Nanobody variants against a Campylobacterales glyoxalase-family protein

The starting design is a 118-residue nanobody modelled with all three CDRs against a glyoxalase/fosfomycin resistance/dioxygenase domain-containing protein from Campylobacterales, possibly just one domain of it. Every structure and binding outcome here comes from prediction, with nothing measured.

Target sequence: MKAITLNLAVKDIKETIKYYKENFDFEVQMLVDESKTIFDTQIKEELNYVWAMIHKDNVSLMLQSIESLKEDVGEFFQNLGASLTMYIEVENVDELYLKIKDKVTIYKEIETTWYGQKEFYIKDINGYILGFTSKNS

Starting nanobody: QVQLVESGGGLVQAGGSLRLSCAASGSVDSIVYVGWYRQAPGKERELVAAINTFLRAIYYADSVKGRFTISRDNAKNTVYLQMNSLKPEDTAVYYCAALLLNESDYYWGQGTQVTVSS

Modelled complex:
């Protein structure tokens, strides 16, 4: 086993990219349009996209339209989101919380856990739960 | 990390053919995209043909559709660009580039010169 990469089913590729850029500073690495004949590194507003890869530092995510993912692997979910959480270590969780708390849906307010980590959780534009943490020293 | 090495460039008469190779070594299992780019003197680098291995999608620029074919040999970790019906305007340095899962930057080869004489 060499690596794991998440591929998120999303309602709208362009809206999800903008949400992750505005709130978490993700940048686009690659986009593919719905006809699979145009490959881009920047959004073209006149196109609809089927897949994207985005990154922040060493963290990469794949995004795929719901219809395209169902075509590839079948219908395995009833609603967007998952019975999992993404747990993300950041440099300064307090700074991130203050930056985004009024711009996103907070799922769980910032707190210090019993094991000494400071964390909060958000629900993203597609219903995925992201937890953020940093060392509480 | 990967290293990419292009080969197969050279001098050819208009209407001729060349086959370029992009051999990959290192962490090759993580490659999600391989593209062939070209840059003529005084021009910007342009994407010519590419494979997205996750989607199994292939791209060709309009200027090369029907003349160029991109293909992949997984056993050799090599991507090929078959260039047929070559024109003087195809003259350029050809580069291959790769994008890997969980890495932020594209990797580039050093390039191979293609010169098409009239």

Numbering runs sequentially along each chain and follows no antibody scheme. Residues belong to the binder unless marked as the target's.

CDR2 covers a largely hydrophobic surface: A50, N52, A57 and Y59 gather around target F39, while F54 and L55 lie against target W51. In CDR1, D29 forms a salt bridge with target K2, V32 rests on target W51 and M53, and Y33 on target M30 and F39. In CDR3, L99 meets target Q29 and M53, N102 hydrogen-bonds to target T5, and E103 and Y106 hydrogen-bond to target Q29. Each variant is made from, and compared with, the best design so far, called the working design.

Variant 1. L55->F + Y106->H replaces a leucine lying on target V32 and W51 and a tyrosine bonded to the backbone of target Q29. Computed binding goes down sharply. No reliable pose emerges. The phenyl ring may crowd the leucine's site, or histidine may fall short of the backbone partner.

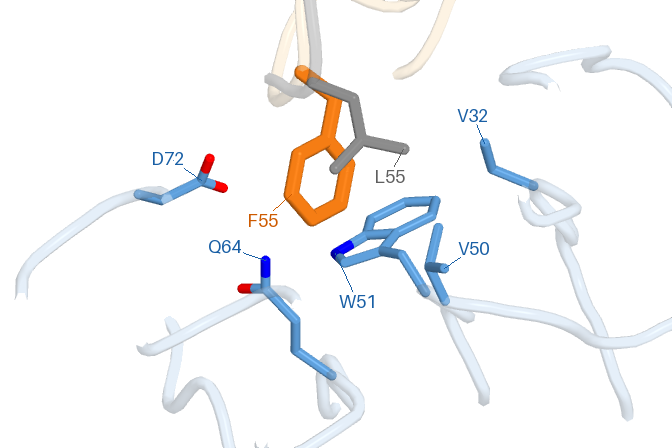
L55->F near target V32, V50 and W51, with the old side chain gray, the new one orange and target residues blue. Only one of the repeated predictions is pictured each time, with dashes for its possible hydrogen bonds; only those that persist from model to model count as bonds in the text.

Variant 2. In N52->H + S104->T, the asparagine sits against target F39 and the serine only brushes target Q29, H55 and D57. The calculation disfavors the pair. H52 reaches target V32 and W51 as well as F39, and T104 rests on target H55 and makes a backbone hydrogen bond to target Q29. L99 gains target M30, but binder V32 loses target M53, so the larger side chains may shift the existing fit.

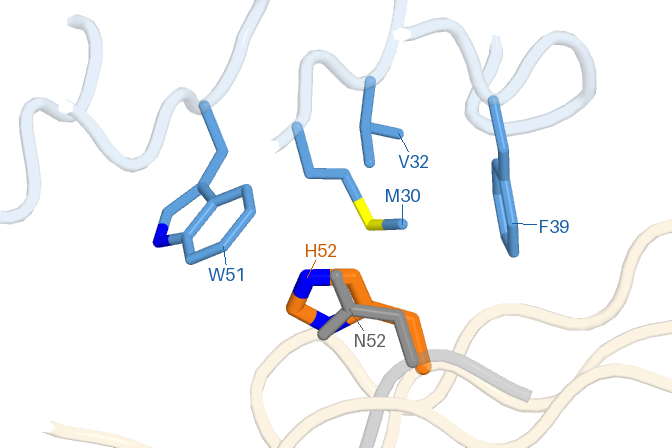
N52->H among target M30, V32, F39 and W51.

Variant 3. Y59->L + L101->M removes a ring from target F39 and alters a leucine that grazes target T5, M53 and M62. Computed binding goes down. L59 touches target T37 and F39, and M101 settles on target T5 and M62. Lost aromatic packing could outweigh these additions, though either replacement may be responsible.

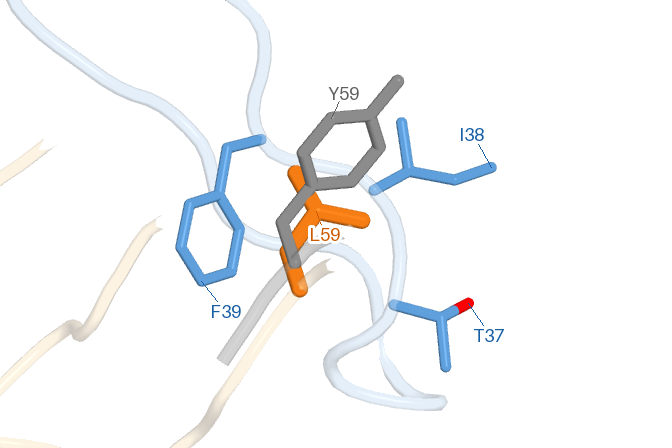
Y59->L beside target T37, I38 and F39.

Variant 4. V28->T + D105->P changes CDR1 and CDR3 residues that have no consistent contact with the target. Computed binding stays about level. The new residues also stay clear, which probably explains the tolerance.

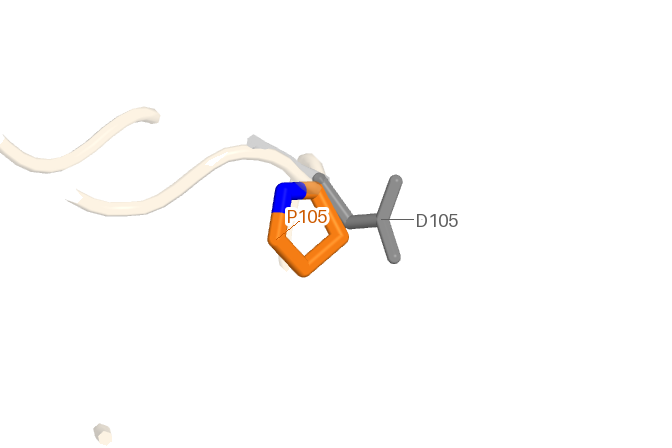
D105->P, with no target residue close enough to be drawn.

Variant 5. A50->K + Y106->A replaces the small side chain against target F39 and the tyrosine bonded to target Q29. The variant is strongly disfavored by the calculation and has no dependable pose. A long, charged lysine plausibly fits badly against a phenyl ring, and alanine cannot supply a side-chain hydrogen bond. Their effects cannot be separated.

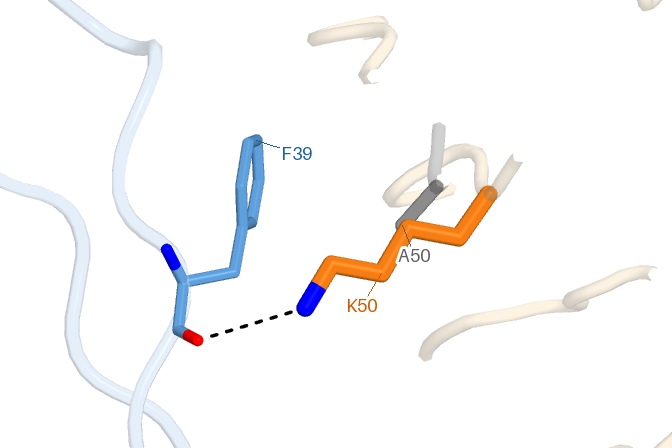
A50->K next to target F39.

Variant 6. I51->L + L99->I swaps isomers at a position skimming target F39 and another resting on target Q29 and M53. The calculation shows no real preference, and the working design stands. L51 remains peripheral, while I99 keeps target Q29 and trades target M53 for M30, apparently an even exchange of methionine neighbors.

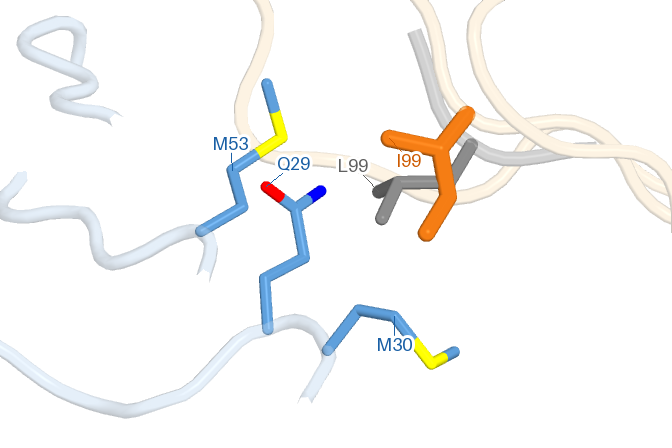
L99->I with target Q29, M30 and M53.

Variant 7. F54->M + I58->F takes the ring off target W51 and M62 and enlarges a residue in slight contact with target K36 and F39. Computed binding falls, and the pose becomes uncertain. Flexible methionine may be a poor substitute for a flat ring against tryptophan, although F58 could contribute.

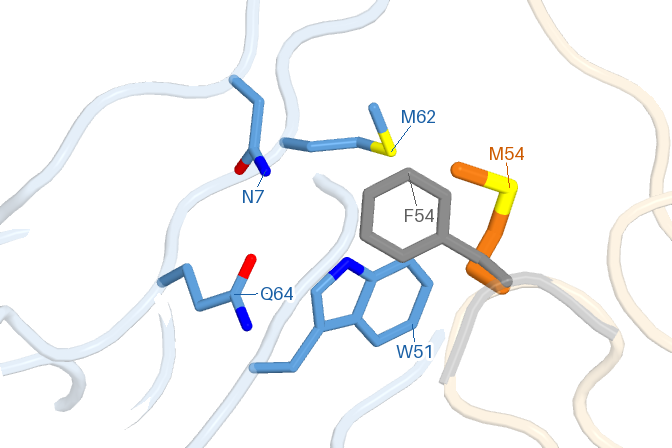
F54->M near target N7, W51, M62 and Q64.

Variant 8. Y33->I alone replaces the tyrosine lying across target M30 and F39. It is disfavored by the calculation. Without a trustworthy pose there are no contacts to explain why, but hydrophobicity alone does not seem to satisfy this position.

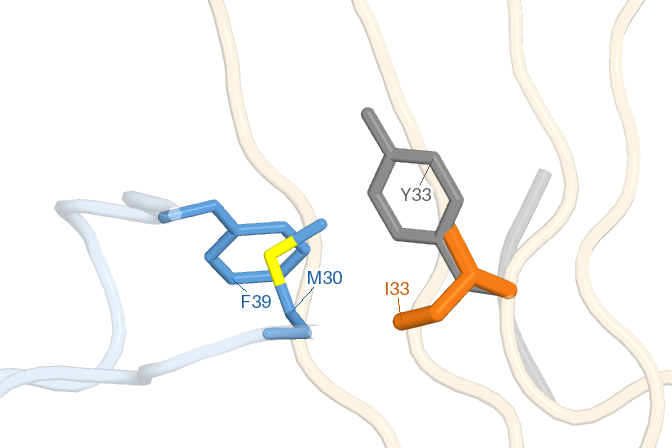
Y33->I beside target M30 and F39.

Variant 9. E103->Y + S104->D alters the glutamate with a backbone hydrogen bond to target Q29 and its loosely engaged neighbor. Computed binding is essentially unchanged. Y103 keeps that bond, which needs no particular side chain, and D104 makes only glancing contacts around target H55 and D57.

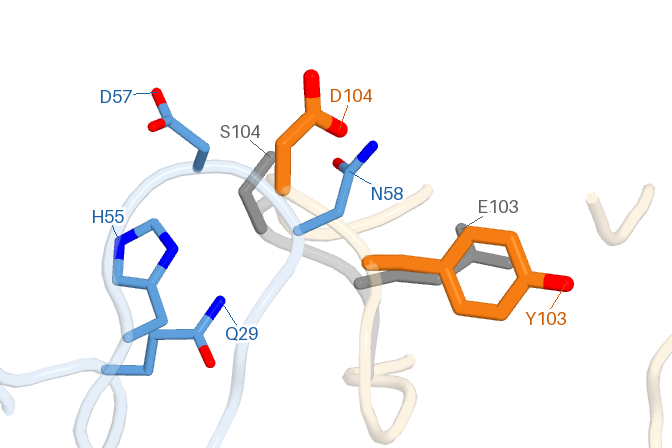
E103->Y + S104->D near target Q29, H55, D57 and N58.

Variant 10. L101->T + S104->G shortens two lightly engaged residues, the leucine near target T5, M53 and M62 and the serine near target Q29, H55 and D57. Computed binding goes up, and this becomes the working design. T101 packs against target T5 and hydrogen-bonds to it, G104 stays in light contact, and E103 loses its bond to target Q29. A small hydroxyl-bearing residue plausibly suits the target threonine, and glycine may let the loop relax, but neither is tested alone.

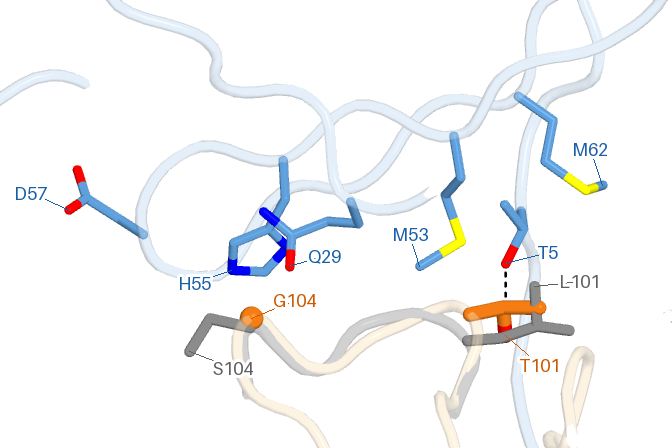
L101->T + S104->G with target T5, Q29, M53, H55 and M62.

Variant 11. F54->L replaces only the ring that now touches target N7, W51 and M62. Computed binding goes down. Leucine holds target W51 and M62 but does not reach N7. This isolated change suggests that the site rewards the breadth of an aromatic ring.

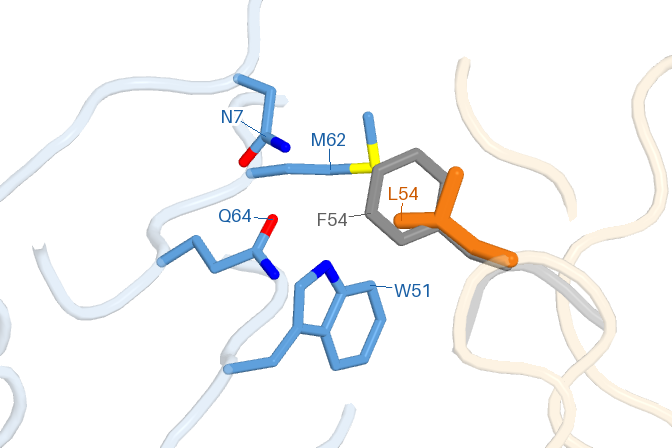
F54->L facing target N7, W51, M62 and Q64.

Variant 12. N102->R + G104->D puts charges in place of the asparagine bonded to target T5 and the glycine near target Q29 and H55. The calculation disfavors the result. R102 gives up the bond and lies on target A3. D104 rests on target H55, and both it and E103 make backbone hydrogen bonds to target Q29. Arginine's bulk or the loss of glycine's flexibility may offset these gains.

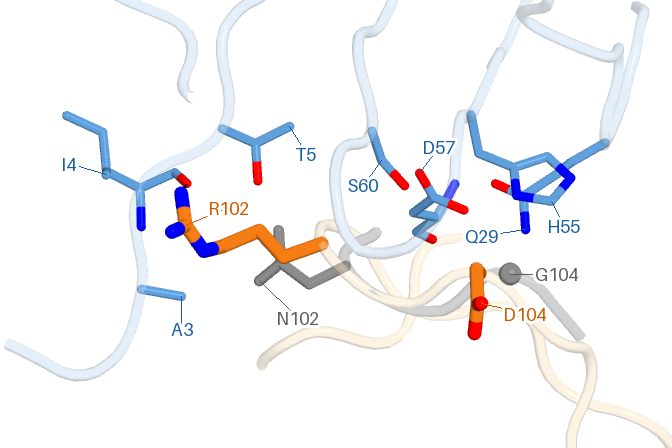
N102->R + G104->D near target A3, T5, Q29 and H55.

Variant 13. F54->A + Y106->G strips the ring from target N7, W51 and M62 and the tyrosine from target Q29. Computed binding drops steeply, with no credible pose left. Removing aromatic anchors from two loops at once probably leaves too little to orient the nanobody.

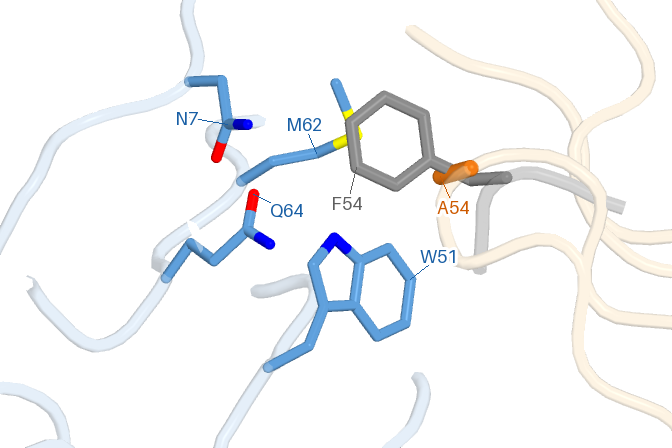
F54->A opposite target N7, W51, M62 and Q64.

Variant 14. N102->S + E103->D shortens the asparagine bonded to target T5 and a glutamate that now only skims target H55 and S60. The calculation favors the pair, and both are carried forward. S102 lightly touches target N58 and S60, while D103 makes a backbone hydrogen bond to target H55. The bond from position 102 to target T5 thus appears dispensable, and shorter side chains may seat the loop better.

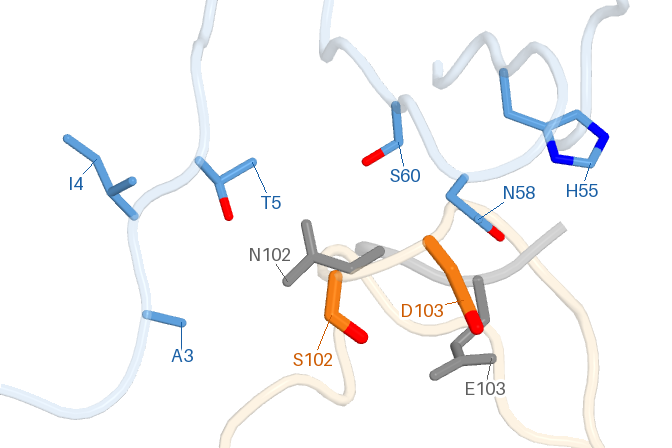
N102->S + E103->D near target T5, H55, N58 and S60.

Variant 15. Y33->N puts a small amide where the tyrosine spans target M30 and F39. Computed binding goes up, and N33 joins the working design. It keeps only target M30, but A57 now packs against target K36 and Y59 against target I38, while D103 loses its bond to target H55. Less bulk may let CDR2 settle closer to the target loop. Since isoleucine is disfavored here, polarity or an unbranched beta carbon probably matters too.

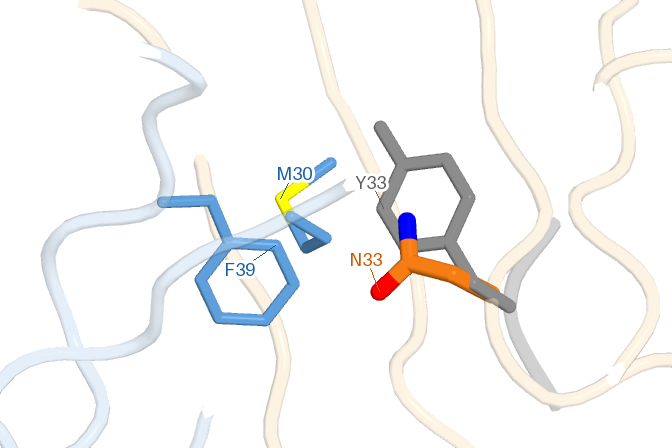
Y33->N beside target M30 and F39.

Variant 16. N33->W + Y59->T enlarges the residue on target M30 and shrinks the one on target I38 and F39. Computed binding goes down by a wide margin. W33 touches target M30 and F39, while T59 leaves target I38, keeps F39 and bonds to the backbone of target T37. Despite gains elsewhere, binder V32 loses target M53 and G104 loses a backbone bond to target H55. Renewed crowding at position 33 and the missing ring at 59 are both plausible causes.

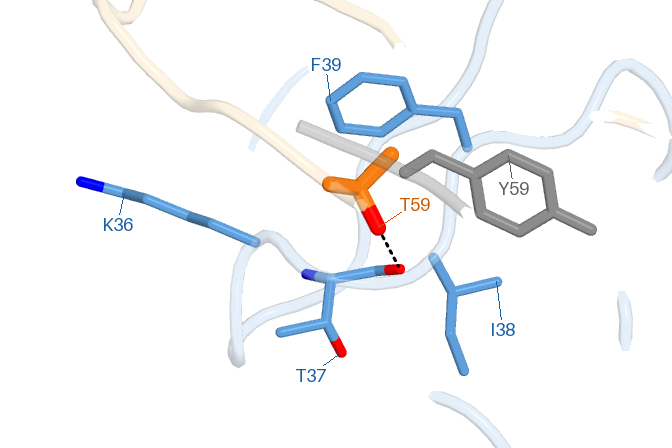
Y59->T with target K36, T37, I38 and F39.

Variant 17. F54->L + Y59->W changes the ring on target W51 and M62 and the one on target I38 and F39. The calculation heavily disfavors it. L54 retains only target M62, whereas W59 keeps the tyrosine's partners. Losing target W51 likely matters, given the cost of F54->L alone in variant 11, but tryptophan may add to the penalty.

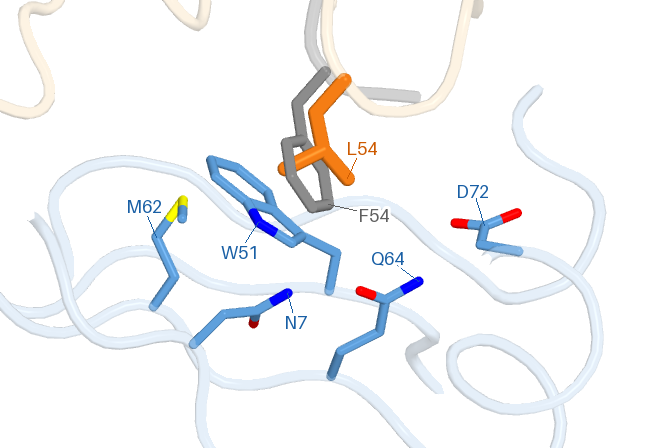
F54->L near target N7, W51, M62, Q64 and D72.

The best design overall is variant 15, which carries Y33->N + L101->T + N102->S + E103->D + S104->G. Its computed binding is far above that of the start, and its predicted interface is moderately confident.

Final nanobody: QVQLVESGGGLVQAGGSLRLSCAASGSVDSIVNVGWYRQAPGKERELVAAINTFLRAIYYADSVKGRFTISRDNAKNTVYLQMNSLKPEDTAVYYCAALLTSDGDYYWGQGTQVTVSS

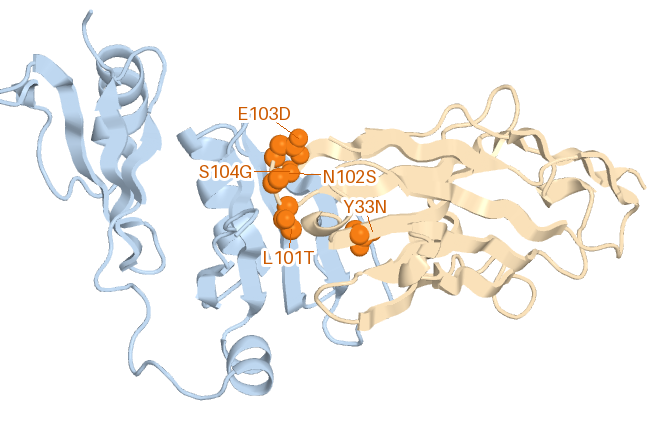
The whole final complex, with the target pale blue, the binder pale orange and side chains that differ from the start as orange spheres.

The predictions favor keeping hydrophobic cover over target W51 and M62, with aromatic F54 beside L55, and keeping small A50 and N52 with Y59 around target F39. Binder V32 and an aliphatic residue at 99 pack on the target's methionine-rich strands. D29 retains its salt bridge to target K2, though it is never varied. Position 33 does best with asparagine among the residues tried.

In CDR3, the calculation favors short residues at 101 to 104, on evidence from paired replacements. In the final model T101 rests on target T5 and M53 and makes a backbone hydrogen bond to target S60, while G104 makes backbone bonds to target Q29 and H55. Y106 on target Q29 looks worth keeping, since every variant lacking it loses its pose, although each carries a second replacement. The predictions argue against a nonaromatic residue at 54 or isoleucine at 33 and, less directly, against bulky or charged additions around target F39. Extra contacts alone are a poor guide to computed binding on this surface.